Designing an antibody against a TusA family sulfurtransferase

Our target is a sulfurtransferase TusA family protein from a Planctomycetaceae bacterium: MNGRDGVDVDLIPHHDAWDAGDLACGPMLLALKGRLERLALGQVFQLVTRDEGAPVDVPAWCRLTGHRLLRAAHPYYHLERRKD

The starting antibody Fv, with each chain numbered sequentially, is: VH: EVQLVESGAEVKKPGASVKVSCKASGYTSTNQVIHWVRQAPGQRLEWMGWIKQKSGKIKYSQKFQDRVTITRDTSASTAYMELSSLRSEDTAIYYCARTDTRSTSGGRSSPIPILDYWGQGTLVTVSS VL: QSALTQPASVSGSPGQSITISCTGTSSDSYYVNFVSWFQQHPGKAPKLMLYDVSRRPSGVSSRFSGSKSGNTASLTISGLQAEDEADYYCSSFTLSGKMVFGGGTKLTVL

Co-folded model of the target and the binder:
């Protein structure tokens, strides 16, 4: 859980969270979209994903959708919901 | 109803240490986060650090990290803040405050800094 | 220097509305996530008035409201009353798990 060089993820505040496990990038990002839509603008979502493509795919998805990637430290990602 | 009761006022000499306690009453909860905040006379609030009562995990302000030690005793529902190498500038009221733990859709709690209950404050005076 | 900037003082007359600002001085990560507001009367511990930008805890008057726009959070007090005279602090939470307070605003009711 607590990495030596990383921030303890339990200390990073968020409004909602989801552990997507090993779910492949396509289904995971579709579900993520729906989960972010439940948040208000500016609220923070913690995504946990062990998909090996996530370090590339999650940042790319944030750029595509306009959601802000606040922190990426695989398997943990913190995203701010933004208006498209 | 939750109450936070702090230990009594202290008078210390420069170079000494002080340890302030903060006891929660009204119910026992291991899911609390206890913050320590100080306020020198006429000055702004200064955050010092927090501790998760259940796990004992801590975070310190960079300003205080070399001199402050925050601990807890879960069986006594009590958090402690010890400040060492005291100087006259450390004369202040020291507050404890708790933050509510919010559940998420994944069932995990996060430390949202709402600080809904505060102790009465402990005056620490540092003088020669 | 505080990461959160507040005006040093504001004033208003009974019955009026006033707004106190809290502006982040660095990236959105210091400010946008978790702004709270505290009221402090002389000699008393701070009291939570708003959290999560705009949520009121139980027992806080609906005269107190909050909002944010860009890098600035705002506390608005409507129907100003004499007992509202106090110091007001905003706070936020960084992505490294640290808390910060603004410098405080003294509200005077004239």
């Amino acid at each position: 859980m607590n990495g030596r060089d990383g921030v303890d993820v339990d200390l990073i505040p968020h409004h909602d969270a989801w552990d997507a496990g090993d779910l492949a990038c396509g289904p995971m990002l579709l579900a993520l979209k729906g989960r972010l839509e439940r948040l208000a603008l500016g609220q923070v979502f913690q995504l946990v994903t062990r998909d090996e493509g996530a370090p590339v795919d999650v940042p790319a998805w944030c750029r595509l959708t306009g959601h802000r990637l606040l922190r990426a430290a695989h398997p943990y990602y913190h995203l701010e919901r933004r208006k498209d | 109803e939750v109450q936070l009761v702090e230990s009594g006022a202290e008078v210390k000499k420069p170079g000494a240490s002080v340890k302030v306690s903060c006891k929660a009453s009204g119910y026992t909860s291991t899911n609390q986060v206890i913050h320590w905040v100080r306020q020198a006379p006429g000055q702004r609030l200064e955050w010092m650090g927090w501790i998760k009562q259940k796990s004992g995990k801590i975070k310190y302000s960079q300003k205080f990290q070399d001199r402050v030690t925050i601990t807890r005793d879960t069986s006594a529902s009590t958090a402690y803040m010890e400040l060492s190498s005291l100087r006259s500038e450390d004369t202040a009221i020291y507050y404890c405050a708790r933050t509510d733990t919010r559940s998420t859709s994944g069932g995990r709690s996060s430390p949202i800094p709402i600080l809904d209950y505060w102790g009465q404050g402990t005056l620490v005076t540092v003088s020669s | 220097q505080s990461a959160l900037t507040q005006p040093a003082s504001v004033s208003g007359s009974p019955g009026q509305s006033i707004t106190i600002s809290c502006t982040g001085t660095s990236s959105d990560s210091y400010y946008v996530n978790f702004v709270s507001w505290f009221q402090q009367h002389p000699g008393k511990a701070p009291k939570l008035m708003l959290y999560d930008v705009s949520r009121r805890p139980s027992g806080v008057s609906s005269r107190f409201s909050g909002s944010k726009s860009g890098n600035t959070a705002s506390l608005t007090i409507s129907g100003l009353q004499a007992e509202d005279e106090a110091d007001y602090y905003c706070s936020s939470f960084t992505l490294s798990g640290k808390m910060v307070f603004g410098g405080g605003t003294k509200l005077t009711v004239l």

Every structure and outcome here is a computational prediction, judged at the interface, and none is measured.

We begin with H:T104R/L:S27T/L:N33G/L:D52Y, where H: and L: mark the heavy and light chains and unprefixed residues are the target's. H:T104 rests on D16 and A17, L:S27 grazes R68, L:N33 lies against V44, and L:D52 hydrogen-bonds to H15. This candidate is predicted to bind worse, so the starting design remains our baseline, the best so far. The model cannot place it reliably, leaving no contacts to explain why.

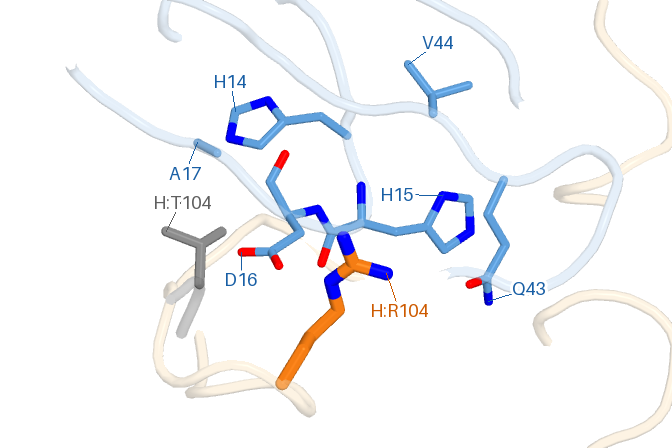
H:T104R laid onto the earlier pose near D16 and A17, with the old side chain gray, the new one orange and target residues blue. Throughout, dashed lines are the polar contacts of just the one model drawn; the discussion ignores those that don't recur across predictions.

Next comes H:S105Q/H:G106D/H:P111K/L:F93Y. In heavy CDR3, H:S105 hydrogen-bonds to D16 and A17, H:G106 pairs with the A17 backbone, and H:P111 brushes D10 and P13. L:F93 sits on P13. The modelled interface improves greatly, giving us a new baseline. The pose shifts: H:Q105 and H:D106 make no lasting contact, H:S109 takes over bonding to D16 and A17, and H:R108 reaches the R38 backbone. L:Y93 stays on P13, while H:K111 pairs backbone to backbone with H14. Lysine has the backbone NH that proline lacks, which may help, though no mutation is tested alone.

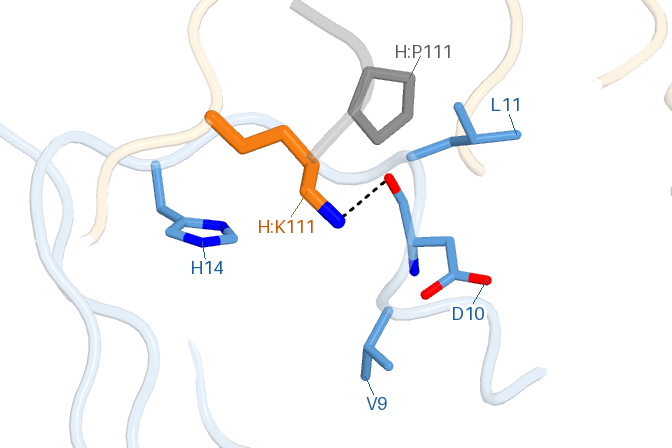
H:P111K near D10 and H14, with the old binder laid onto the new pose.

L:K98R changes a light CDR3 residue with no stable target contact. Predicted binding is essentially unchanged, and the baseline stays. Arginine makes no lasting contact either.

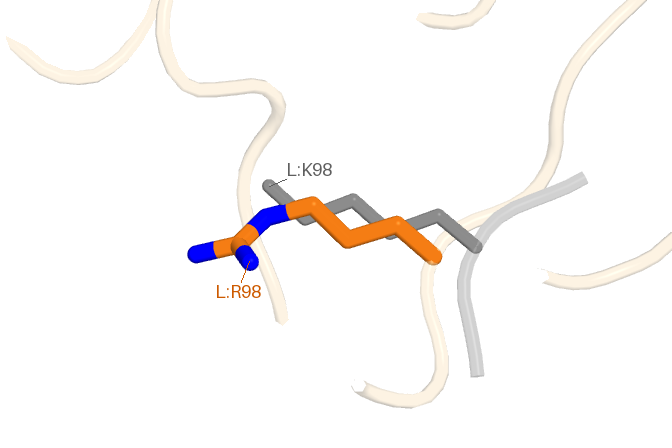
L:K98R, with no target residue close enough to draw.

H:S110E replaces a serine lying against H15. The modelled interface holds level, so we keep serine. Glutamate also rests on H15 but adds no polar bond, and H:S109 loses its packing on A17.

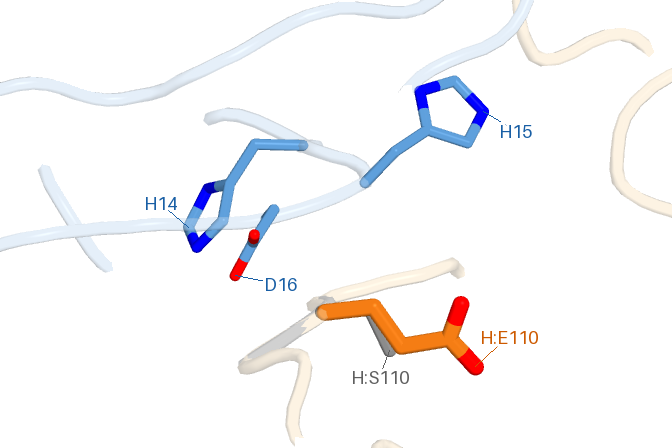
H:S110E beside H14, H15 and D16.

In H:T99L/L:Y31N/L:Y93F, only L:Y93 starts with a steady contact, on P13. This candidate is predicted to bind better and becomes the baseline. H:L99 just reaches L11, L:N31 stays off the target, and the restored L:F93 only grazes P13. These faint contacts do not explain the gain.

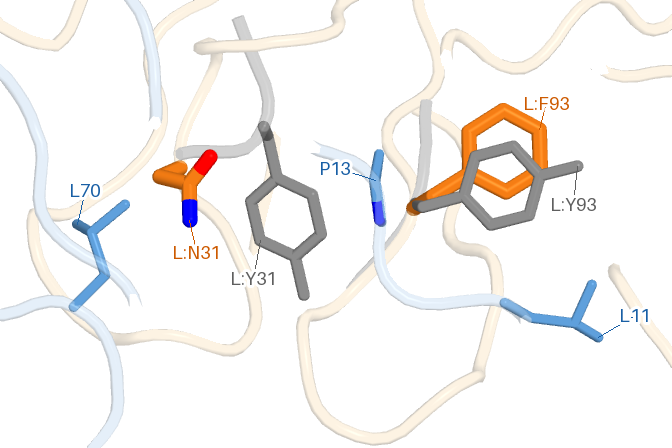
L:Y93F and L:Y31N, with L11, P13 and L70.

Now take H:S109L/H:I112R/L:D28E/L:L95I. H:S109 bonds through its backbone to H14, D16 and A17, H:I112 touches H15, and L:D28 skims L70 and R71. L:L95 contacts I12, L70 and R71, with a backbone bond to R71. The modelled interface deteriorates sharply, and we discard the set. H:L109 keeps its bonds but stops packing on A17, H:R112 stays on H15, L:E28 loses touch, and L:I95 retains only packing on R71. Thinner packing may be the cost, but we cannot blame one mutation.

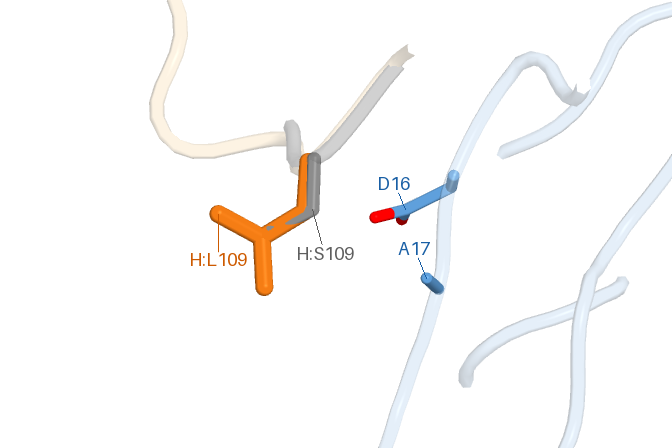
H:S109L next to D16 and A17.

H:K52Y replaces a heavy CDR2 lysine that forms salt bridges with D8 and D10 and touches L11. The prediction hardly moves, and lysine stays. Tyrosine packs against all three, and H:K54 picks up a bridge to D10, although H:K57 loses its bridge to D8. New packing and a neighbouring charge seem to compensate.

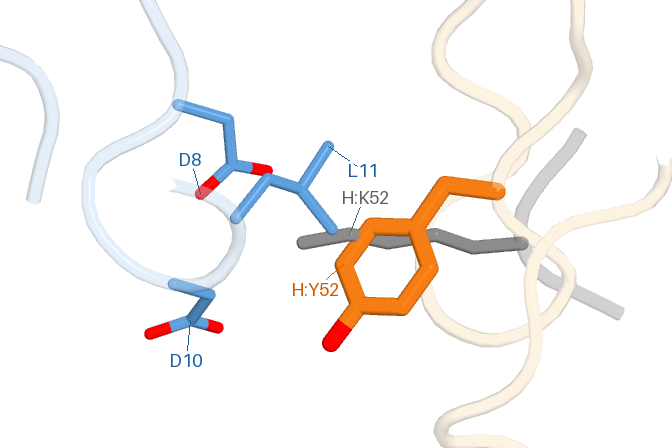
H:K52Y with D8, D10 and L11.

L:D52Y, on its own, changes the light CDR2 aspartate that hydrogen-bonds to H15. It is predicted to bind much worse and is dropped. Tyrosine lies against H15 without the bond, and both the H:K57 bridge to D8 and the L:N33 contact with V44 disappear. The histidine seems to favor a short, acidic partner that can accept its hydrogen bond.

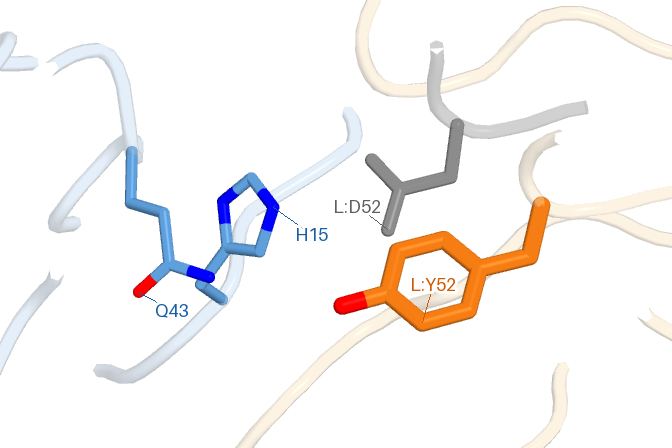
L:D52Y near H15 and Q43.

Consider H:W50K/H:R108Y/L:D52E/L:F93L. H:W50 covers L11, H:R108 touches D16 and bonds to the R38 backbone, L:D52 holds H15, and L:F93 grazes P13. Predicted binding falls steeply, leaving the baseline in place. In a shifted pose, H:K50 and L:L93 contact L11 and P13, while H:Y108 moves to A17 and D19 without the R38 bond. L:E52 touches H15 but makes no hydrogen bond, hinting that charge alone is insufficient there.

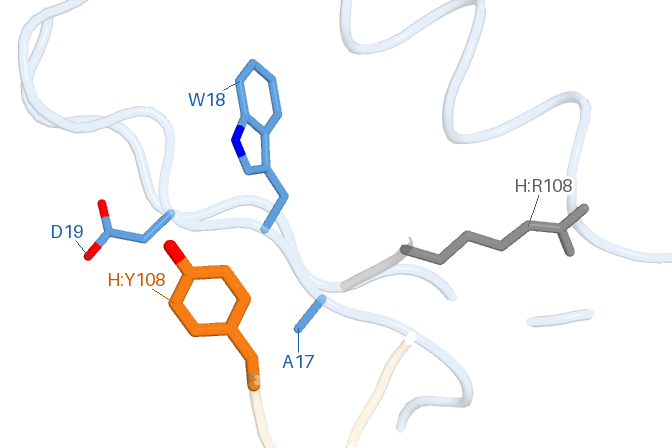
H:R108Y near A17, W18 and D19, with the old binder laid onto the new pose.

With H:S109R/L:N33S/L:F34L we revisit the serine on A17 and alter light CDR1. L:N33 bonds to the G42 backbone and E80 and touches V44, while L:F34 spans P13, H14, H15 and V44. The modelled interface deteriorates, and nothing carries forward. The mutated positions keep their hydrogen bonds, but H:R109 stops packing on A17, L:S33 leaves V44, and L:L34 reaches only P13 and H15. Lost packing is a plausible cause.

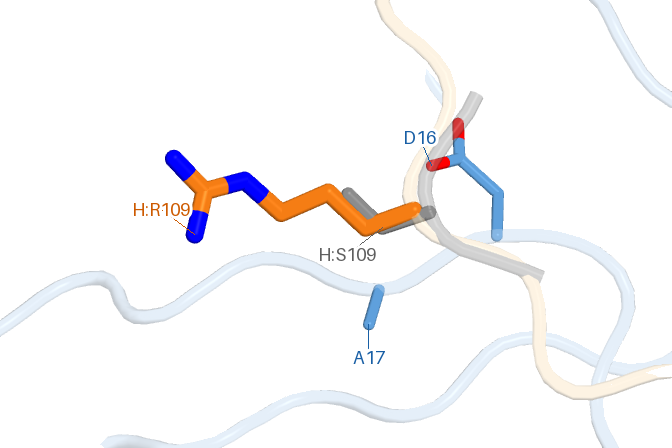
H:S109R beside D16 and A17.

H:P113F changes a heavy CDR3 proline that touches only P13. The candidate is predicted to bind better, and we adopt it. Phenylalanine spreads across L11, I12 and P13. Covering this hydrophobic stretch probably outweighs the light chain contacts lost at G42 and R71.

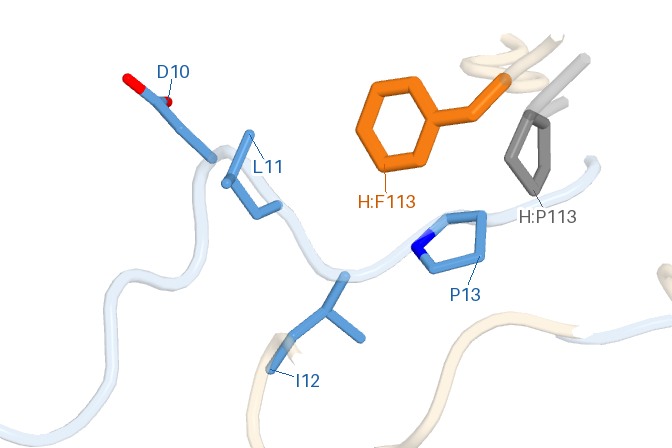
H:P113F with D10, L11, I12 and P13.

H:S110G/L:D52G/L:S96G removes three side chains: the first rests on H15, the second bonds to it, and the third brushes V7. Predicted binding weakens, so the baseline stands. H:G110 barely meets the target, L:G52 loses contact, and L:G96 still brushes V7. H:K111 also loses a salt bridge to D10. Loosening the hold on H15 may account for the decline.

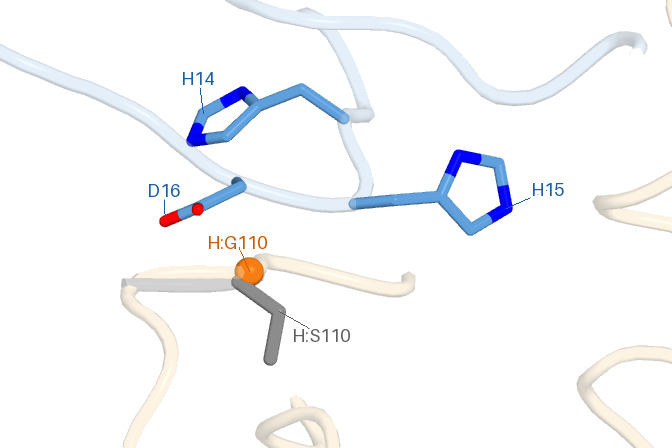
H:S110G near H14, H15 and D16.

In H:K57P/H:F113M/L:D52N, the original residues bridge to D8, cover L11 through P13, and bond to H15, respectively. This candidate is predicted to bind worse and is set aside. H:M113 covers the same stretch, but H:P57 merely touches D8, and L:N52 has no steady contact despite matching aspartate in size. The two lost polar interactions are the likelier causes.

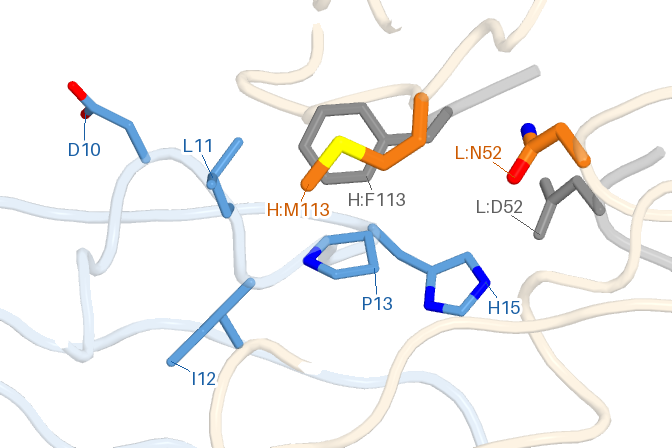
H:F113M and L:D52N, with L11, I12, P13 and H15.

L:L95I/L:G97T alters light CDR3, where L:L95 now contacts only L70 and L:G97 skims L11. The modelled interface improves, and this becomes the baseline. L:I95 nestles against I12, L70, R71 and H78, L:T97 meets D8 and L11, and H:W50 extends to D8. Broader packing probably helps. L:L95I also appeared in a much poorer candidate, so its value may depend on its surroundings.

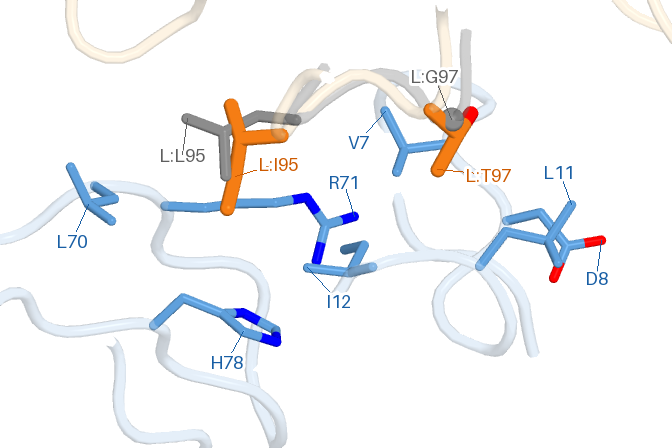
L:L95I and L:G97T, with D8, L11, I12, L70, R71 and H78.

Then comes H:W50R/H:K52Q/L:N33L/L:I95L. H:W50 lies on D8 and L11, H:K52 bridges D8 and D10, L:N33 bonds to the G42 backbone, and L:I95 has the contacts just described. Predicted binding is about the same, and the baseline is retained. H:R50 keeps L11, H:Q52 hydrogen-bonds to D8, L:L33 packs against V44, L70 and E80, and L:L95 meets I12, P13 and L70. Gains and losses may cancel.

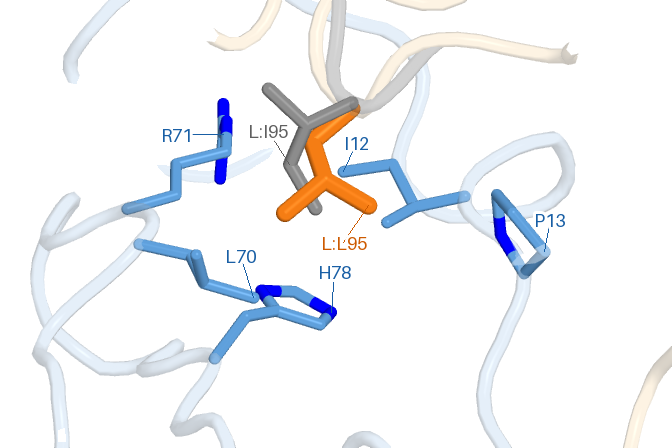
L:I95L with I12, P13, L70, R71 and H78.

H:K57M/H:S110L/L:F34Y changes the lysine that touches N2 and bridges D8, the serine on H15, and the ring spanning P13 through H15 and V44. The modelled interface deteriorates badly, and we reject it. H:M57 touches D8 without a charge to pair, H:L110 stays on H15, and L:Y34 gains a bond to the P13 backbone but leaves H14. The missing bridge or the ring's altered fit could be responsible.

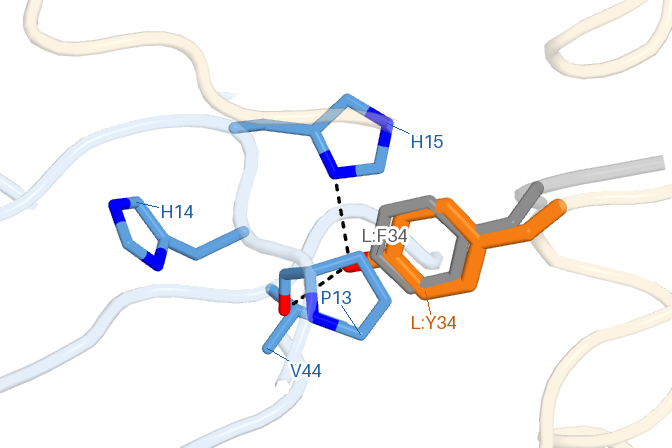
L:F34Y with P13, H14, H15 and V44.

In H:K52N/H:T104Q/H:K111R/L:D28Y, H:K52 starts out bridging D8 and D10, and H:K111 bonds to the D10 and H14 backbones. H:T104 only grazes H15, and L:D28 skims R68 and L70. The candidate is predicted to bind worse and is not kept. H:R111 adds a bond to the V9 backbone, but H:Q104 loses contact, L:Y28 only skims R68, and H:N52 barely reaches D8. Asparagine may be too short to keep the contacts that tyrosine and glutamine managed.

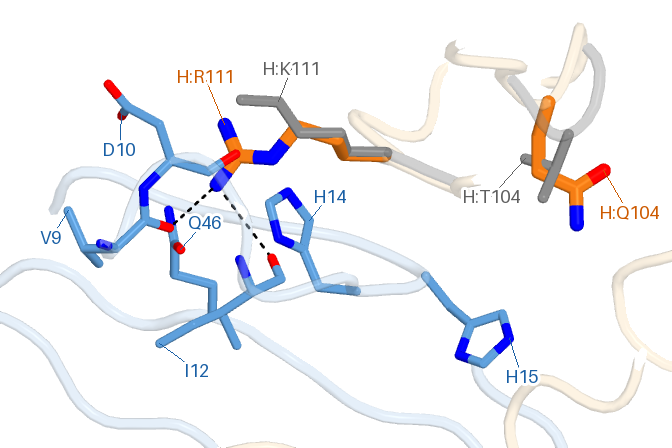
H:K111R and H:T104Q, with V9, D10, H14 and H15.

The best design carries H:T99L/H:S105Q/H:G106D/H:P111K/H:P113F/L:Y31N/L:L95I/L:G97T and is predicted to bind far better than the start: VH: EVQLVESGAEVKKPGASVKVSCKASGYTSTNQVIHWVRQAPGQRLEWMGWIKQKSGKIKYSQKFQDRVTITRDTSASTAYMELSSLRSEDTAIYYCARLDTRSTQDGRSSKIFILDYWGQGTLVTVSS VL: QSALTQPASVSGSPGQSITISCTGTSSDSYNVNFVSWFQQHPGKAPKLMLYDVSRRPSGVSSRFSGSKSGNTASLTISGLQAEDEADYYCSSFTISTKMVFGGGTKLTVL

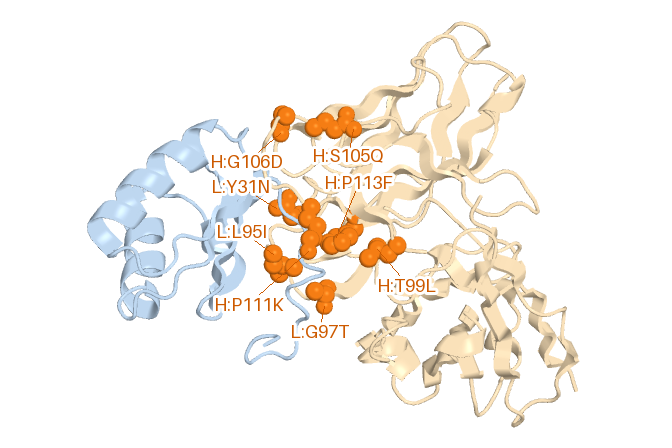
The final complex, with the target pale blue, the binder pale orange and side chains that differ from the start as orange spheres.

So what does this target want? The predictions favor hydrophobic cover over L11, I12 and P13, above all from phenylalanine at H:113, with H:W50 and L:T97 alongside and an aliphatic residue at L:95 reaching L70. They favor aspartate at L:52 for H15, and phenylalanine at L:34 across P13 through H15 and V44. Along the target's D16, H14 and R38, they favor the backbone hydrogen bonding offered by H:S109 and H:K111 and the reach of H:R108. Acidic D8 and D10 suit lysines at H:52 and H:57, though H:52 also tolerates tyrosine.

The clearest thing to avoid in these models is tyrosine at L:52, and every other replacement there also belongs to a poorer candidate. Enlarging H:S109, replacing L:F34 and removing the charge at H:57 look unfavorable too, although each is seen only alongside other mutations.